# Designing a nanobody against an Spx/MgsR family protein

The target is an Spx/MgsR family RNA polymerase-binding regulatory protein from Aestuariivirga sp.

Target sequence: MTIKLYGLSKCSTCQKATGWLDEHEIKHSFSDVKDNPVTKEQVATWSKSLGGWEKMINKAGYTWRGLPPEKTANLTEAKAVALAVANPSLIRRPLIEHKDGSVTVGFSKKIQDLLA

Starting nanobody, numbered sequentially along the chain: QVQLVESGGGSVQAGGSLRLSCAASGKFSRLKVHGWFRQAPGKEREGVAALNLYDGSTYYADSVKGRFTVSLDNAKNTVYLQMNSLKPEDTALYYCAALFYYDGSMLDSEEYKYWGQGTQVTVSA

However plausible they seem, all the structures and binding effects described here are computed predictions, not measurements.

## 1. What comes of changing the binder's Leu53 to Ala, Tyr102 to Val and Glu111 to Lys?

The combination is predicted to be helpful, and it replaces the starting design as the reference, against which the next trial is judged. Position 53 in CDR2 and positions 102 and 111 in CDR3 make no steady contact with the target before or after. The binder's Tyr114 even loses its hydrogen bond to the target's Glu23, so the contacts do not explain the gain.

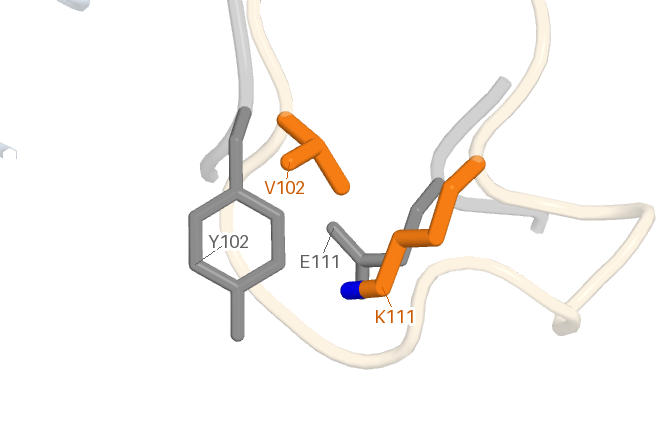
Tyr102 to Val and Glu111 to Lys, with old side chains gray and new ones orange; target residues, blue in the close-ups, are too distant to appear here. In every panel, a dashed line is a polar contact in that particular model; the text goes by what most predictions agree on, which may be fewer bonds.

## 2. How does the binder fare with Phe28 to Gly and Glu110 to Ser?

This variant is superior by the score and becomes the reference. Neither position, 28 in CDR1 or 110 in CDR3, holds a contact with the target in either design. Elsewhere, the binder's Asp55 gains a hydrogen bond to the target's Gln15. Smaller side chains may let the loops settle differently, though neither mutation can be credited separately.

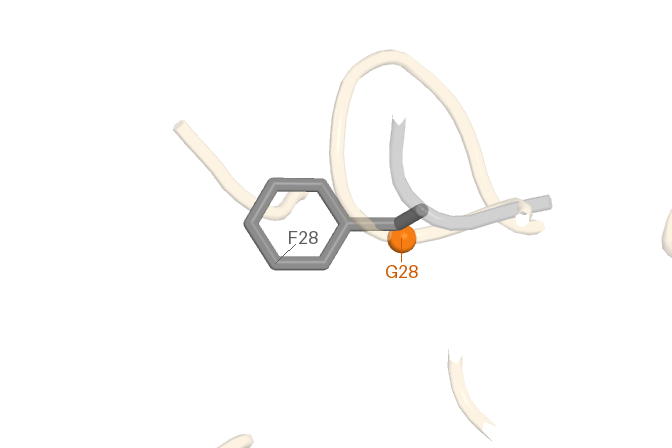
Phe28 to Gly, with no target residue near enough to draw.

## 3. What happens with His34 to Leu and Ser109 to Pro in the binder?

The pair is predicted to be harmful, so the reference stays. Old and new residues alike, at 34 in CDR1 and 109 in CDR3, lack lasting contact with the target. The contacts offer no reason for the decline.

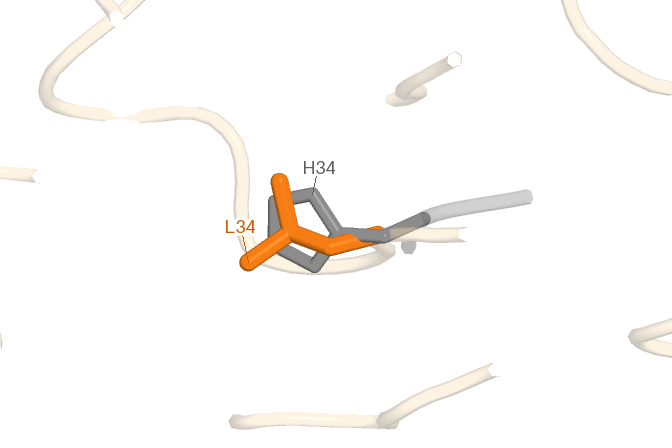
His34 to Leu, with no target residue within drawing range.

## 4. What is the effect of Tyr101 to Phe and Val102 to Met in the binder's CDR3?

These mutations are predicted to be harmless but bring no gain, and they are not kept. Tyr101 rests against the target's Lys16, Gly19 and Trp20, whereas Phe101 lies against Gln15 and Lys16. Val102 only grazes the target's Gln15, and Met102 has no steady contact. The binder's Asp55 also loses its hydrogen bond to Gln15. Since phenylalanine keeps the ring, the tyrosine hydroxyl appears dispensable here.

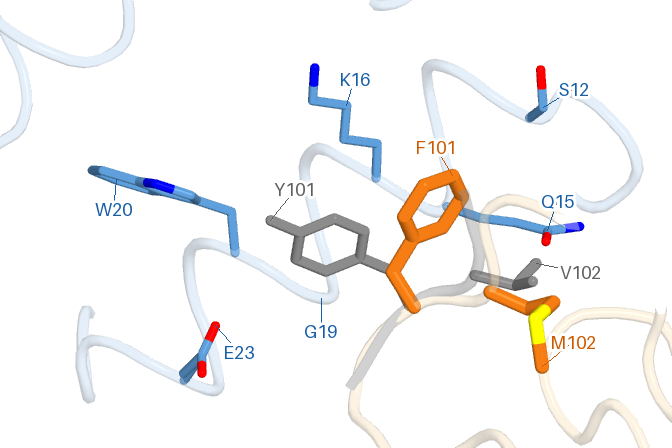
Tyr101 to Phe and Val102 to Met beside the target's Ser12, Gln15, Lys16, Gly19, Trp20 and Glu23.

## 5. Where do Arg30 to Asn and Asn52 to Tyr leave the binder?

They leave it far inferior by the score, and both are dropped. In the reference, Arg30 of CDR1 presses against the target's Asp22 and forms a salt bridge with it, while Asn52 of CDR2 hydrogen-bonds to the target's Gln15. The variant cannot be placed reliably on the target. Losing the long, positive side chain could matter, as could fitting a bulky ring where a small amide sat.

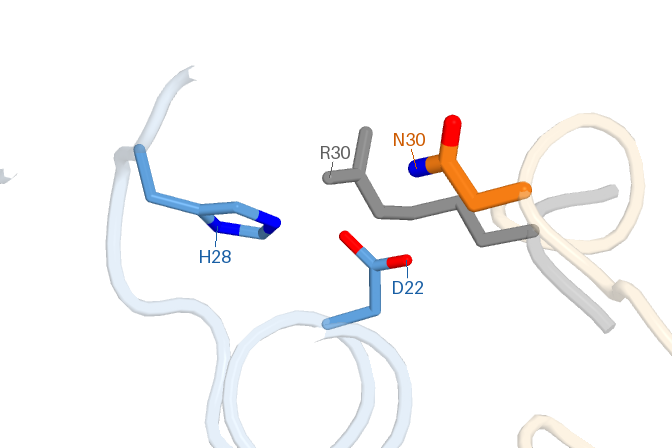
Arg30 to Asn near the target's Asp22 and His28.

## 6. What follows from Leu99 to Ala and Ser105 to Asp in the binder's CDR3?

Together they are predicted to be helpful, and the variant becomes the reference. Neither position touches the target consistently, before or after. The binder's Tyr101, however, leaves the target's Gly19 and Trp20 and now lies against Gln15 as well as Lys16. The mutations may act indirectly, by adjusting how the loop presents this ring.

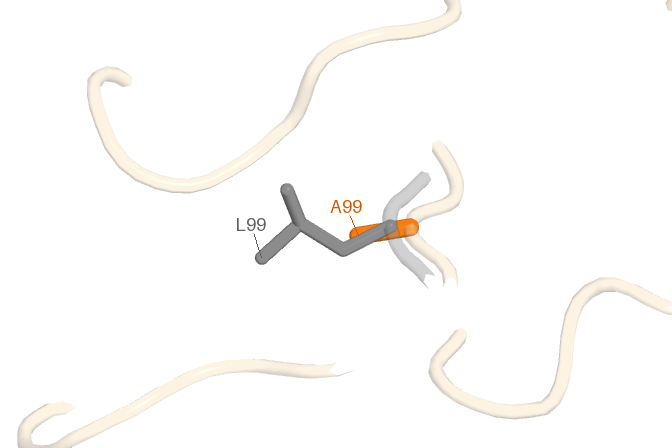
Leu99 to Ala, with no target residue close enough to show.

## 7. How do Phe100 to Asp and Tyr101 to Trp affect the binder?

The predicted effect is very harmful, and the reference is unchanged. These CDR3 neighbors normally cover a stretch of target helix, Phe100 against Gly19, Asp22 and Glu23, and Tyr101 against Gln15 and Lys16. No dependable binding arrangement emerges for the variant. Aspartate would put a negative charge beside two acidic target residues, a plausible source of trouble, although the larger tryptophan may contribute too.

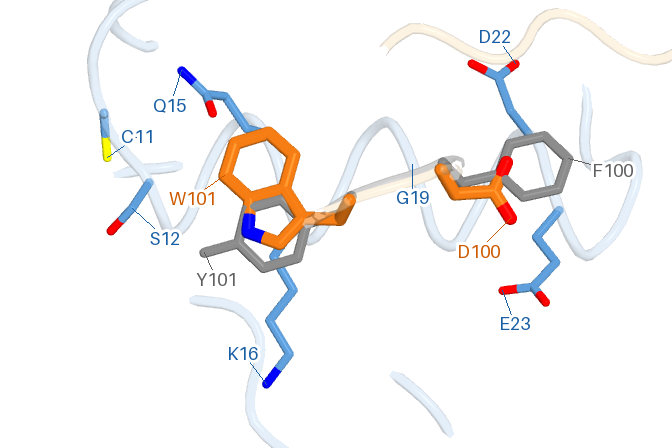
Phe100 to Asp and Tyr101 to Trp, laid onto the reference pose near the target's Gln15, Lys16, Gly19, Asp22 and Glu23.

## 8. What about the binder's Phe100 to Met and Tyr101 to Glu?

By the score this design is far inferior, and it is set aside. Both rings that lay along the target helix are gone, and the model cannot settle on a pose. Methionine is hydrophobic, and glutamate could in principle pair with the target's Lys16, but neither offers a flat, rigid face. That shape may be what this surface needs.

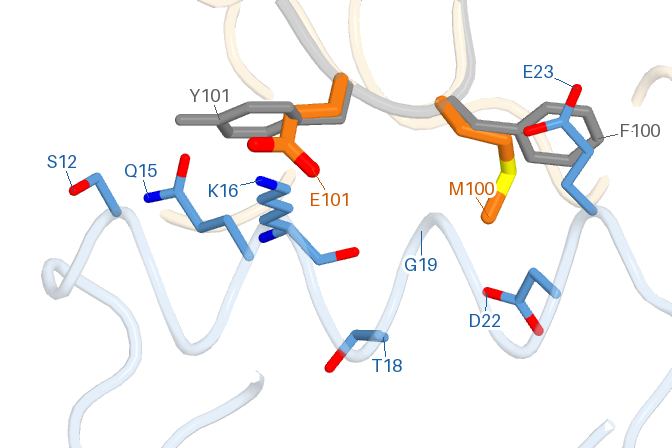
Phe100 to Met and Tyr101 to Glu, overlaid on the reference pose near the target's Gln15, Lys16, Gly19, Asp22 and Glu23.

## 9. What results from Arg30 to Leu, Asn52 to Gly and Phe100 to Tyr in the binder?

The three are predicted to be very harmful together, and none is kept. In the reference, Arg30 leans on the target's Asp22, Asn52 hydrogen-bonds to Gln15, and Phe100 covers Gly19, Asp22 and Glu23. The variant's placement is too uncertain to read contacts from. It removes a positive charge, deletes a hydrogen-bonding group and adds a hydroxyl all at once, so the cause cannot be assigned.

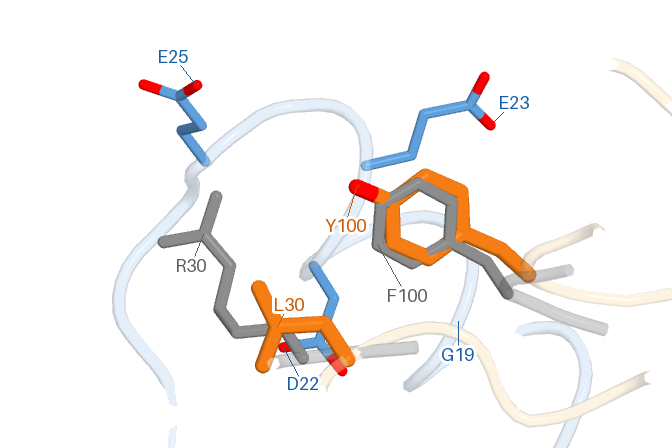
Arg30 to Leu and Phe100 to Tyr near the target's Gly19, Asp22, Glu23 and Glu25.

## 10. How does the binder respond to Ala53 to Gly and Ser109 to Pro?

The pair is predicted to be harmless, with about the same score, so the reference stands. Both positions remain without steady target contact. The binder's Arg30 regains a salt bridge to the target's Asp22, with no evident benefit. Pro109 is tolerated here, which hints that Leu34 was the problem in trial 3, though the backgrounds differ.

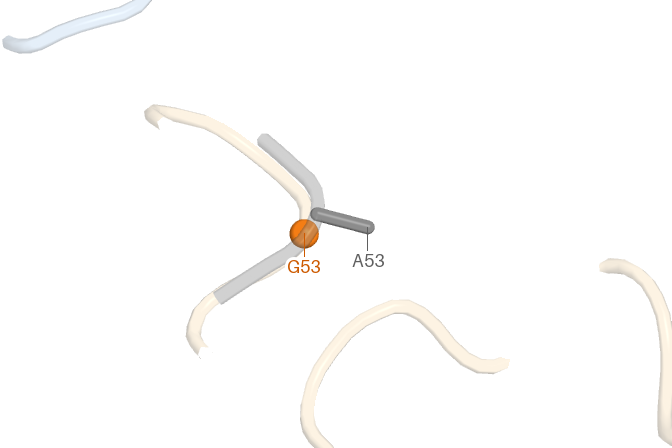
Ala53 to Gly, with no target residue near enough to appear.

## 11. What do Asn52 to Ser and Tyr101 to Trp do to the binder?

They make it far inferior by the score and are discarded. Asn52 hydrogen-bonds to the target's Gln15, but the shorter Ser52 merely brushes it. Trp101 sits against the target's Lys16 and Gly19, giving up the Gln15 contact that Tyr101 makes. The binder's Asp55 loses its hydrogen bond to Gln15 as well. Three contacts with one target residue weaken or vanish together, which probably explains the drop.

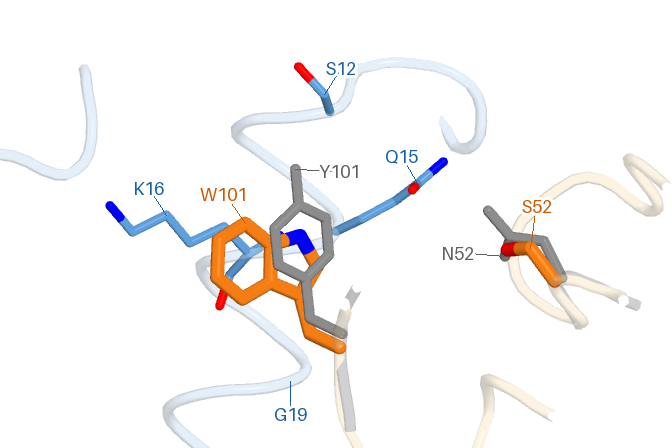
Asn52 to Ser and Tyr101 to Trp with the target's Ser12, Gln15, Lys16 and Gly19.

## 12. What is the outcome of the binder's Asp55 to Glu and Tyr101 to Pro?

This pair is predicted to be very harmful and is not carried forward. Asp55 in CDR2 lies against the target's Lys10 and hydrogen-bonds to Gln15, while Tyr101 covers Gln15 and Lys16. The variant has no trustworthy pose. Glutamate keeps the charge but may overreach, and proline both removes the aromatic ring and constrains the CDR3 backbone.

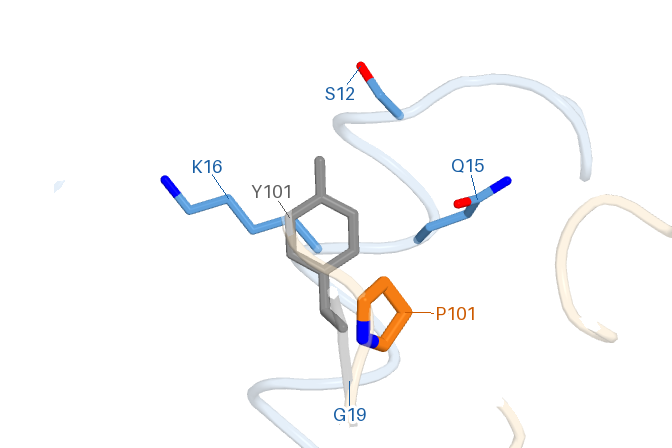
Tyr101 to Pro, placed on the reference pose near the target's Ser12, Gln15, Lys16 and Gly19.

## 13. How do Asp55 to Leu, Phe100 to Ile and Tyr101 to Thr play out in the binder?

The result is far inferior by the score, and the reference holds. Again, the model cannot position the binder with confidence. Leucine can neither complement the charge of the target's Lys10 nor make Asp55's side-chain hydrogen bond to Gln15. Isoleucine and threonine, branched close to the backbone, are unlikely to cover the target helix as the two rings do.

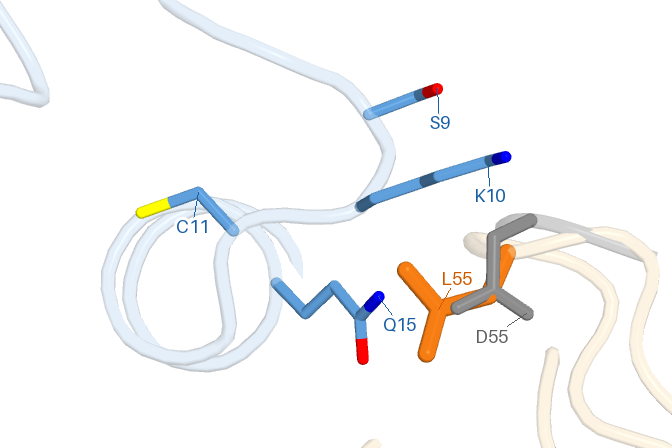
Asp55 to Leu, superimposed on the reference pose near the target's Ser9, Lys10, Cys11 and Gln15.

## 14. What happens when the binder takes Asn52 to Gln and Phe100 to Tyr?

The mutations are predicted to be very harmful, so neither is retained. Yet Gln52 still hydrogen-bonds to the target's Gln15, and Tyr100 covers Gly19, Asp22 and Glu23 as Phe100 does. The binder's Asp55 loses its bond to Gln15, but that loss was tolerated in trial 4, so the contacts explain little of so large a drop. The longer amide or the added hydroxyl may fit poorly.

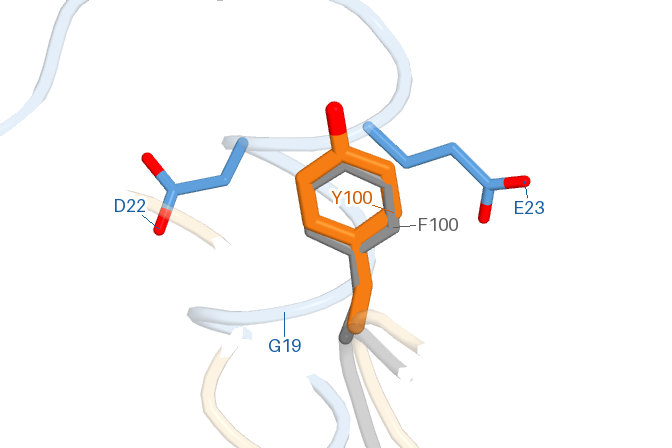
Phe100 to Tyr against the target's Gly19, Asp22 and Glu23.

## 15. What comes of Arg30 to Lys and Met106 to Gly in the binder?

The variant is superior by the score and becomes the reference. Lys30 rests against the target's Asp22 as Arg30 did, keeping a long, positive side chain beside an acidic one. Position 106 in CDR3 has no steady target contact either way. The contacts do not reveal why the design improves or which mutation is responsible.

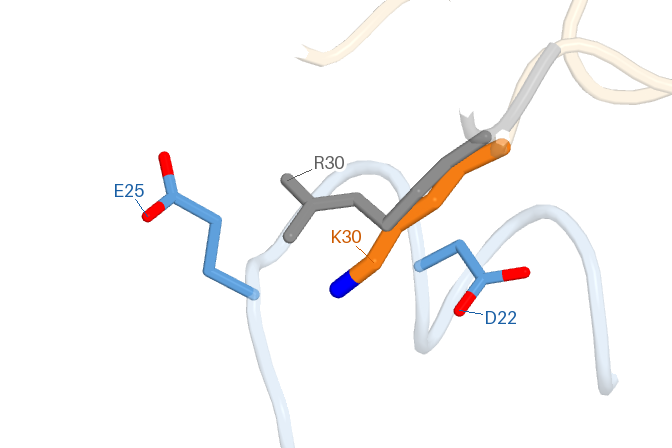
Arg30 to Lys near the target's Asp22 and Glu25.

## 16. How does the binder do with Tyr54 to Leu and Tyr101 to Val?

These changes are predicted to be very harmful and are left out. Tyr54 in CDR2 lies against the target's Gln15 and Thr18 and hydrogen-bonds to the backbone of Gly19, while Tyr101 now spans Ser12, Gln15 and Lys16. Leu54 and Val101 each touch only Gln15, and the binder's Lys30 loses contact with the target's Asp22. The smaller side chains apparently cover too little surface, and leucine has no hydroxyl to offer.

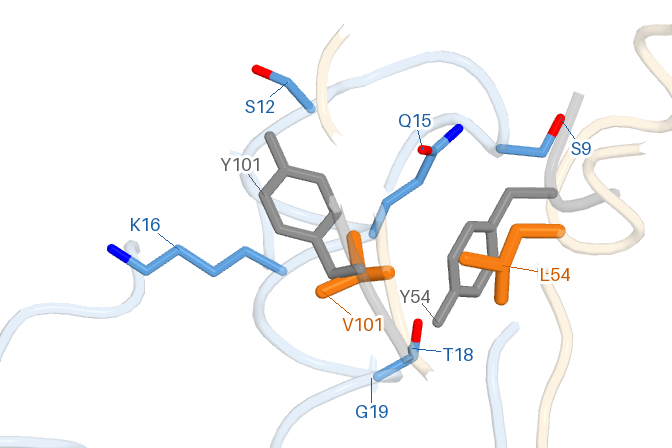
Tyr54 to Leu and Tyr101 to Val with the target's Ser9, Ser12, Gln15, Lys16, Thr18 and Gly19.

## What does this target want from a binder?

The best design comes from trial 15. It is far superior to the start by the score, with a confidently predicted interface, and carries the mutations from trials 1, 2, 6 and 15.

Final nanobody: QVQLVESGGGSVQAGGSLRLSCAASGKGSKLKVHGWFRQAPGKEREGVAALNAYDGSTYYADSVKGRFTVSLDNAKNTVYLQMNSLKPEDTALYYCAAAFYVDGDGLDSSKYKYWGQGTQVTVSA

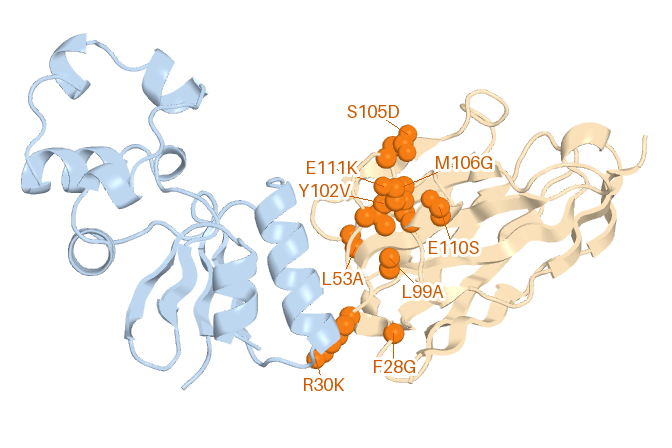
The final complex, with the target pale blue, the binder pale orange and side chains that differ from the start as orange spheres.

The predictions favor three aromatic binder residues along the target helix. Tyr54 covers Gln15 and Thr18 and hydrogen-bonds to the Gly19 backbone. Phe100 lies over Gly19, Asp22 and Glu23, and Tyr101 spans Ser12, Gln15 and Lys16. Phenylalanine is the only replacement tolerated at 101.

They also favor short polar side chains around the target's Gln15: the binder's Asn52 and Asp55 both hydrogen-bond to it, and Asp55 also meets the target's Lys10. The target's acidic patch suits long, positive side chains, with the binder's Lys30 against Asp22, and Lys27 and Lys113 forming salt bridges to Glu25 and Glu23 respectively.

The predictions argue against losing the rings, removing the charge at binder position 30, or resizing its polar pair. Even conservative changes at 52, 55 and 100 appear only in much poorer designs, though always alongside other mutations. The predicted gains come from preserving this interface chemistry while changing loop residues that make no steady target contact, mostly to smaller ones.